Mutations in a minibinder against acylphosphatase

The target was acylphosphatase from Bacillales: MLRQHMIVYGHVQGVGFRQYTKQTALRHSVQGWVRNRPDGTVEIDAQGTEEKMKQFVKSIQLGSPASQVERIEVSTRKPEENSRSFTIRY

The starting minibinder had this sequence: MSEEERRRRIREIARFLASAIRNFRELAEARARAEGRPRSAGRVNLLIRRRGLTLYITLTSARQPLFIRTPFFDDEEYDEVRRRLSQ

Folding the sequences together gives this model.
């Protein structure tokens, strides 16, 4: 079980990126949340098995069709014990 | 946490980091090709640095950086991660 906190920079707000992130997380059974930040970035807190997290992060690095991911900051965190679905936070 | 469980978790983190680096290189190469640029424009510079108990990985290409921060390394964990990322 791996937990990653990510800050995604680029043209990532107002282009369907949060919905893309949620759909991707649900497809790979990744838990956590995504939100827009006031500075124009997207913040993601996600956890799952090693293989599921590899697939999830690959999709985030690629980005949604209308987005342009320019930079990602990734920080490893201690996994949470409680299982949760993946949500969009506002 | 057992010693075996700790070593397994460290290996999982190292594999994840190696995968993230590989994905970044593949994306940089694909972008250079799609833009009709020389293959060298998709080359990625990798810098790995340790500060205290934190591993810093910086990946740069012509246009797009990736910064990774992974806390809580001791010398054995650092050596194992470094070895995997240098291959």
């Amino acid at each position: 079980m791996l937990r990653q906190h990510m800050i995604v920079y680029g043209h990532v707000q107002g282009v369907g990126f949060r919905q893309y992130t949620k759909q991707t997380a649900l497809r790979h059974s990744v838990q956590g949340w995504v939100r827009n930040r006031p500075d124009g970035t997207v913040e993601i807190d996600a956890q799952g098995t090693e293989e599921k997290m590899k697939q999830f992060v690959k999709s985030i690095q690629l980005g949604s069709p209308a987005s342009q991911v320019e930079r990602i900051e990734v920080s490893t965190r201690k996994p949470e014990e409680n299982s949760r679905s993946f949500t969009i936070r506002y | 946490m057992s010693e075996e469980e700790r070593r397994r978790r460290i290996r999982e983190i190292a594999r994840f980091l190696a995968s993230a680096i590989r994905n970044f290189r593949e994306l940089a190469e694909a972008r250079a090709r799609a833009e009709g640029r020389p293959r060298s424009a998709g080359r990625v510079n990798l810098l790995i640095r340790r500060r205290g108990l934190t591993l810093y990985i910086t990946l740069t290409s012509a246009r797009q950086p990736l910064f990774i921060r992974t806390p809580f390394f001791d010398d054995e964990e650092y050596d194992e991660v470094r070895r995997r990322l240098s291959q």

All structures and binding changes described here were predicted by computation, and none was observed experimentally.

Mutant 1. Carrying R69L+T70Q, the binder was predicted to bind far worse than the parent sequence. Arg69, on its third strand, had made backbone hydrogen bonds with target Val74 and Thr76 and also bonded to Ser75, while binder Thr70 only grazed Thr76. The mutant could not be placed reliably, and neither mutation could be singled out.

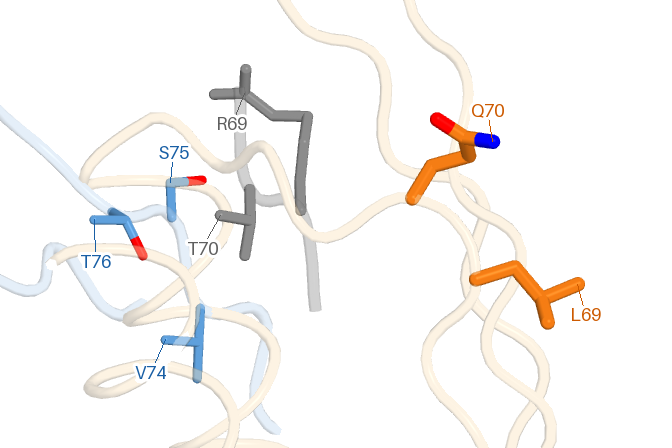
R69L+T70Q overlaid on the parent pose near target Val74, Ser75 and Thr76, with old side chains gray, new ones orange and target residues blue. The close-ups each come from a single predicted structure, whose polar contacts are dashed; the text goes by what most predictions agree on, which may be fewer bonds.

Mutant 2. The binding outlook for N23D+R31V was likely negative. In the binder's first helix, Asn23 had rested against target Lys58, and Arg31 had brushed target Val69. Aspartate beside lysine might seem attractive, but no dependable complex emerged to support that pairing.

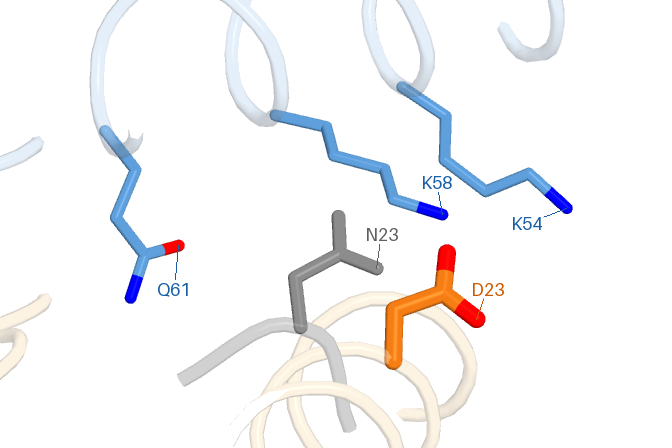
N23D with target Lys54, Lys58 and Gln61.

Mutant 3. Set against the parent sequence, A20R+F24L was far inferior in predicted binding. On the binder helix, Ala20 had hydrogen-bonded through its backbone to target Gln61, which Phe24 hardly reached. Arginine may have been too bulky for the alanine's place, though the mutant's position was too uncertain to tell.

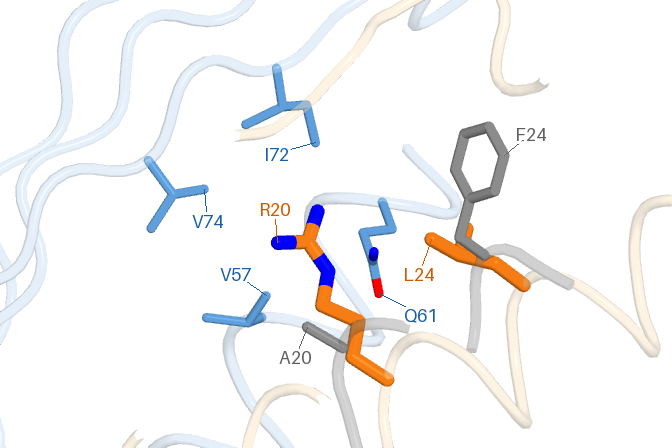
A20R+F24L overlaid on the parent pose near target Val57, Gln61, Ile72 and Val74.

Mutant 4. When T70I was modeled, it appeared to leave binding essentially unaffected. This binder strand position traded a glancing contact with target Thr76 for one with Val74, so the greasier side chain probably buried little extra surface. The parent sequence was retained.

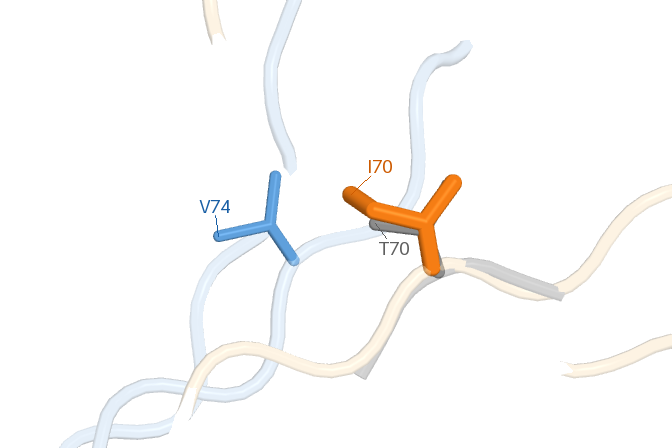
T70I near target Val74, with the parent overlaid on the new pose.

Mutant 5. Predicted affinity for E12L+F16I was severely compromised. Binder Phe16 had reached from the helix to target Leu2, Gln4, Met53, Lys54 and Val57, while binder Glu12 sat near the like charge of target Glu50. No convincing binding mode remained. Losing the broad aromatic contact plausibly outweighed any relief of repulsion, although the mutations were not tested separately.

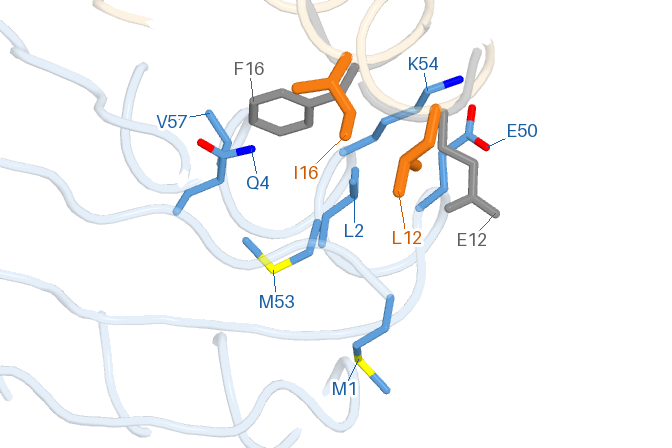
E12L+F16I overlaid on the parent pose near target Leu2, Gln4, Glu50, Met53, Lys54 and Val57.

Mutant 6. With L66E, the binder was expected to bind worse than the parent sequence. Leu66, on the binder strand, had lain against target Ile72. The mutant had no well-defined placement, perhaps because a carboxylate is costly to desolvate beside a nonpolar side chain.

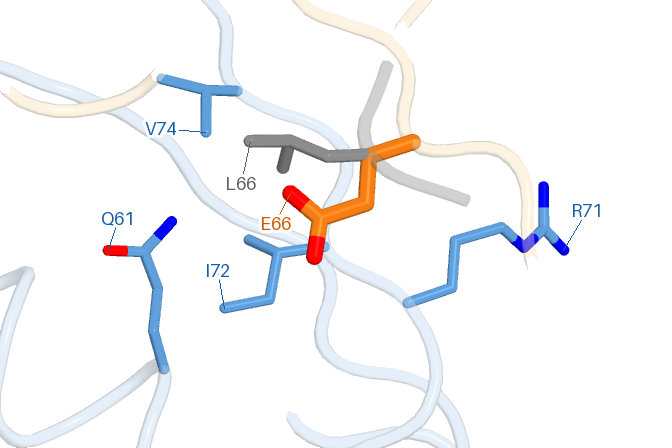
L66E with target Gln61, Arg71, Ile72 and Val74.

Mutant 7. For L66M, the computed binding outlook was positive. Methionine leaned on target Gln61, whereas leucine had met Ile72. Elsewhere, binder Arg31 gained a hydrogen bond to the Gln61 backbone, Thr70 settled against target Thr76, and Arg69 exchanged its hydrogen bond to target Ser75 for packing. The flexible, unbranched side chain may have let helix and strand seat better together. This became the parent sequence.

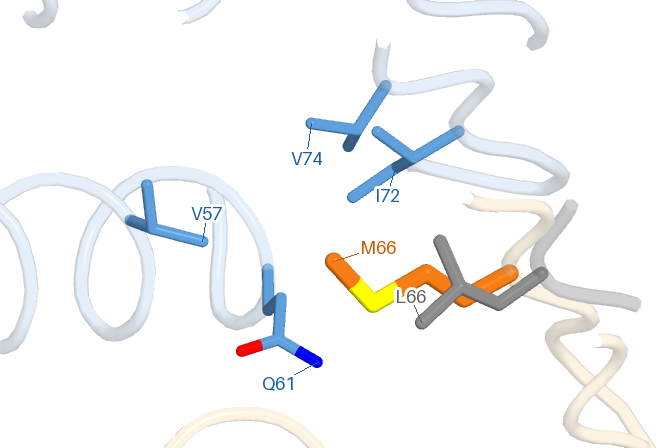
L66M with target Val57, Gln61, Ile72 and Val74.

Mutant 8. Compared with the new parent sequence, F24Q+T70N showed inferior modeled binding. Binder Gln24 gained a hydrogen bond to target Gln61, but Asn70 only skimmed target Thr76, giving up threonine's hydrogen bond and packing. Binder Arg31 also lost its bond to the Gln61 backbone. The gain apparently did not cover these losses.

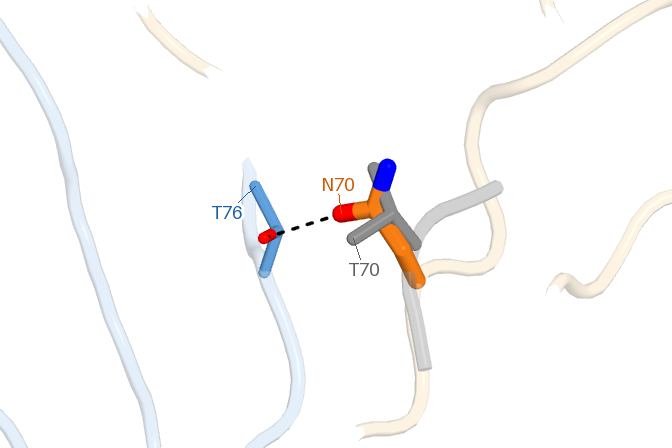
T70N with target Thr76.

Mutant 9. Modeling F67H suggested that it impaired binding. Histidine preserved the binder's backbone pairing with target Ile72 and Val74 and still touched Arg71, but lost phenylalanine's contact with Glu73. The contacts recently gained by binder Arg31, Arg69 and Thr70 also disappeared. A smaller, more polar ring probably covered the target strand less well.

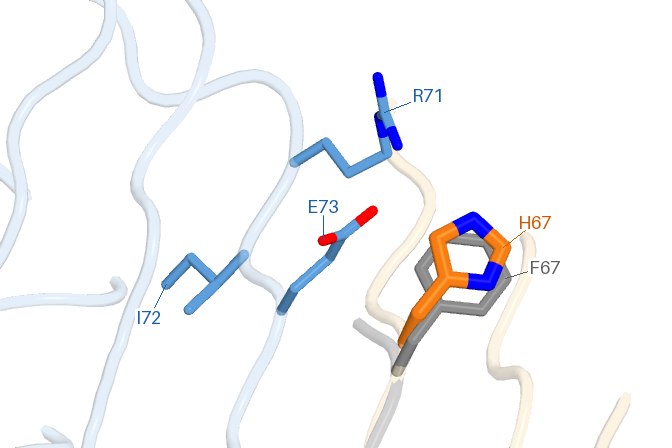
F67H with target Arg71, Ile72 and Glu73.

Mutant 10. For P38R+M66L, computed affinity was greatly compromised. The restored leucine returned from target Gln61 to Ile72, binder Arg31 lost its bond to Gln61, and binder Ile68 and Arg69 lost packing with target Val74 and Ser75. Binder loop position 38 made no lasting contact either way. The drop seemed too large for the reversal alone, so replacing proline may have cost something indirectly.

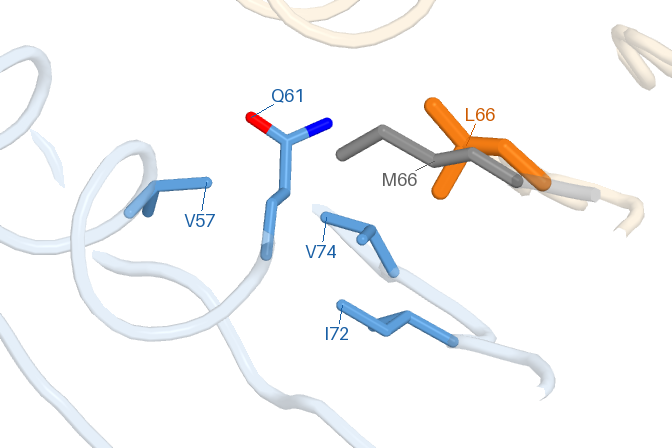
M66L with target Val57, Gln61, Ile72 and Val74.

Mutant 11. Carrying R15Y+P71V, the binder was predicted to bind much worse than the parent sequence. On its helix, Tyr15 touched target Leu2, Glu50 and Lys54 and bonded to the Glu50 backbone, but arginine's salt bridge to Glu50 was gone. Binder Val71 lost proline's contact with target Thr76. The whole binder shifted, drawing its Phe16 from target Met53 and Lys54 toward Val74. Even a new salt bridge from binder Glu26 to target Lys58 apparently could not compensate.

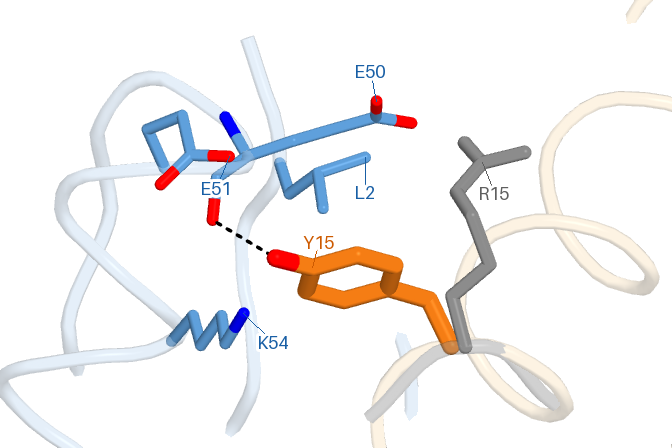
R15Y near target Leu2, Glu50, Glu51 and Lys54, with the parent overlaid on the new pose.

Mutant 12. The predicted binding outlook for R15L+M66I was strongly negative. The pair removed binder Arg15's salt bridge to target Glu50 and put a β-branched residue where Met66 had met target Gln61. Either could have mattered, and there was no trustworthy complex to inspect.

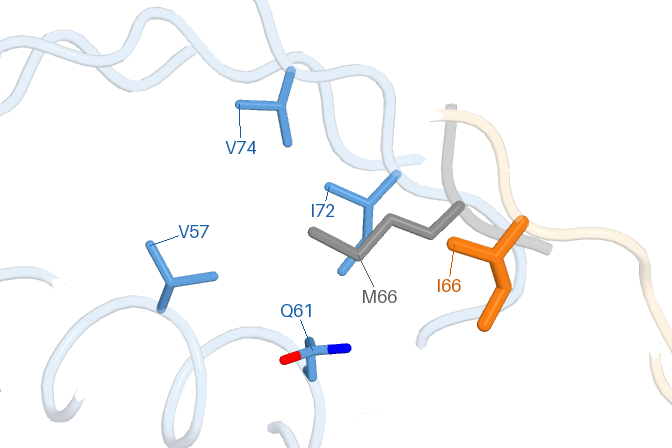
M66I overlaid on the parent pose near target Val57, Gln61, Ile72 and Val74.

Mutant 13. Set against the parent sequence, E12K was computed to be the inferior binder. In this parent, binder Glu12 hydrogen-bonded to the backbone of target Met1 and touched Leu2. Lysine kept Leu2 and reached target Glu50, but formed no salt bridge and lost the hydrogen bond, which may have been worth more than a complementary charge.

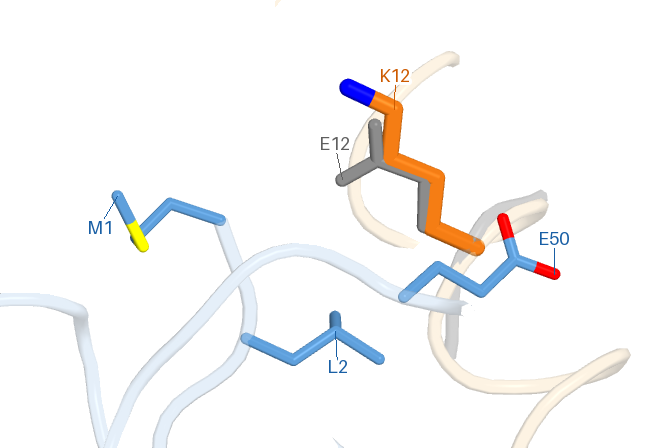
E12K with target Met1, Leu2 and Glu50.

Mutant 14. When S19W+F24H was modeled, it appeared to enhance binding greatly. Binder Ser19 had touched only target Lys54, whereas tryptophan spread across Lys54, Val57 and Lys58, whose aliphatic portions suit a broad ring. Binder His24 hydrogen-bonded to target Gln61, as a phenylalanine side chain could not. Binder Gln64 also gained packing on Gln61, while binder Asn23, Pro65 and Met66 lost some of theirs. The two mutations' contributions could not be separated, and both were carried forward.

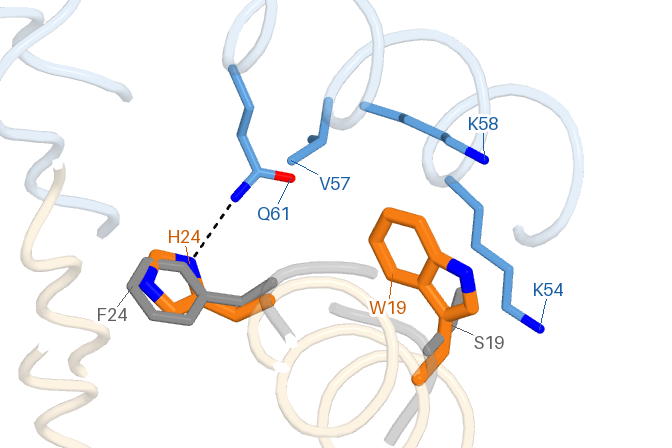
S19W+F24H with target Lys54, Val57, Lys58 and Gln61.

Mutant 15. Expected affinity for R31P was compromised. Proline lost binder Arg31's hydrogen bond to the backbone of target Gln61 and may also have distorted the helix. New contacts from binder Met66 to target Ile72, and from Arg69 to target Ser75, did not appear to make up the difference.

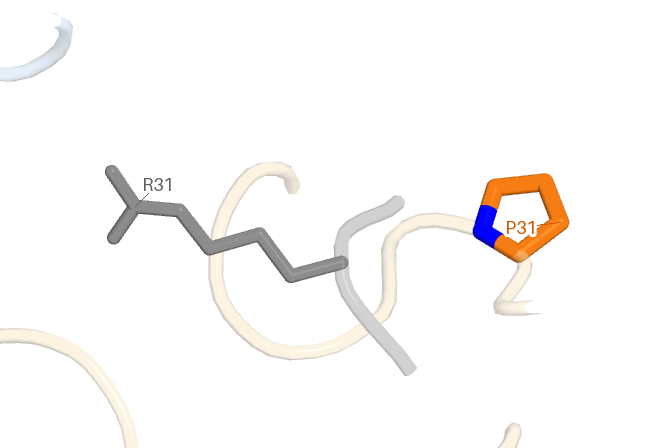
R31P with the parent overlaid on the new pose and no target residue near enough to draw.

Mutant 16. With A20T, the binder was predicted to bind much like the parent sequence. Binder Ala20 by now had no persistent target contact, and threonine made none either. Binder Met66 gained packing with target Gln61 and Ile72, while binder Arg15 and Phe16 each lost some, perhaps an even trade. Alanine was kept.

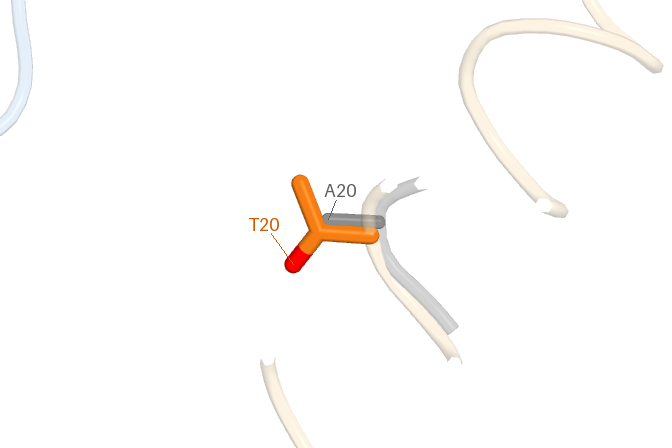
A20T with no target residue near enough to draw.

Mutant 17. The binding outlook for R9Q was likely positive. Arg9, early in the binder helix, had not engaged the target consistently, whereas glutamine rested against target Pro79. A shorter, neutral side chain may have fitted this loop more comfortably. The mutation joined the parent sequence.

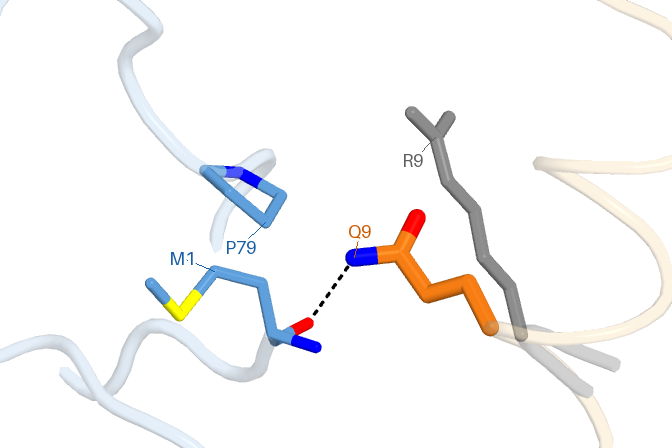
R9Q with target Met1 and Pro79.

Mutant 18. Against that parent sequence, P65T+F73E was superior in predicted binding. Binder Thr65 kept proline's backbone bond with target Ile72, added one with Glu70 and touched Arg71. Unlike proline, threonine has a backbone NH, which probably extended the strand pairing. In a binder loop, Glu73 formed a salt bridge with target Lys78, where phenylalanine had found no stable partner. Either mutation could explain the gain, and both were kept.

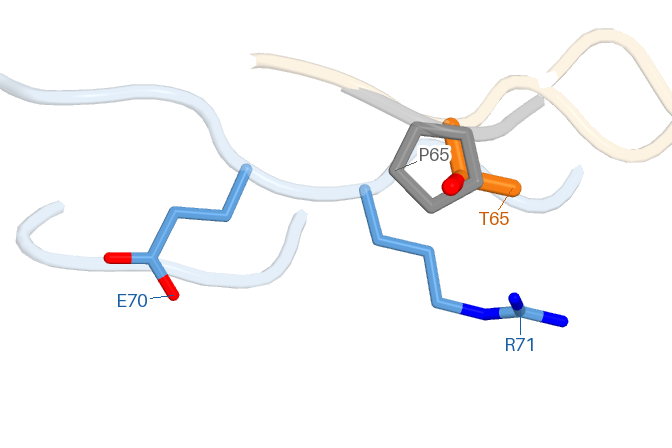
P65T with target Glu70 and Arg71.

The best design overall carried R9Q+S19W+F24H+P65T+L66M+F73E and was predicted to bind far better than the start, with a confidently modeled interface. Its sequence was: MSEEERRRQIREIARFLAWAIRNHRELAEARARAEGRPRSAGRVNLLIRRRGLTLYITLTSARQTMFIRTPFEDDEEYDEVRRRLSQ

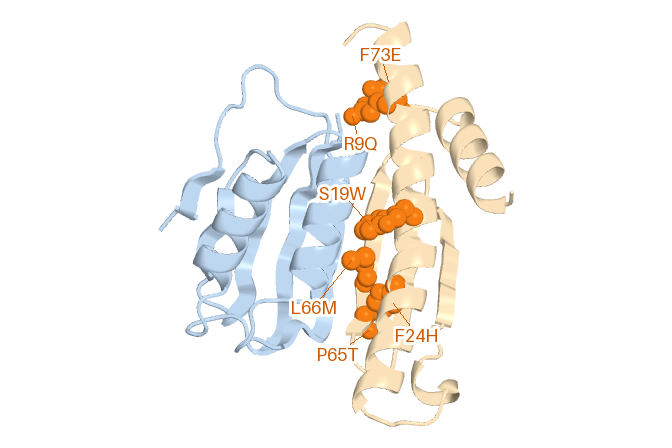
The final complex, with the target pale blue, the binder pale orange and side chains that differ from the start as orange spheres.

The predictions favored a binder that paired one strand with target residues 70 to 76 and laid a helix along the target helix. On the binder strand, they favored a free backbone NH at 65, flexible methionine at 66 and phenylalanine at 67, with Arg69 and Thr70 meeting target Ser75 and Thr76. On the binder helix, they favored large aromatics at 16 and 19, arginine at 15 opposite target Glu50, and hydrogen-bonding side chains at 23, 24 and 31 around target Gln61. At the edges, binder Gln9, Glu12 and Glu73 suited target Pro79, Met1 and Lys78, respectively. Several of these preferences rested only on paired mutations.

The predictions argued against glutamate at binder position 66, histidine at 67, lysine at 12 and proline at 31. Less directly, they discouraged replacing binder Arg15, Phe16 or Arg69, since every paired mutant that did so was modeled to bind far worse.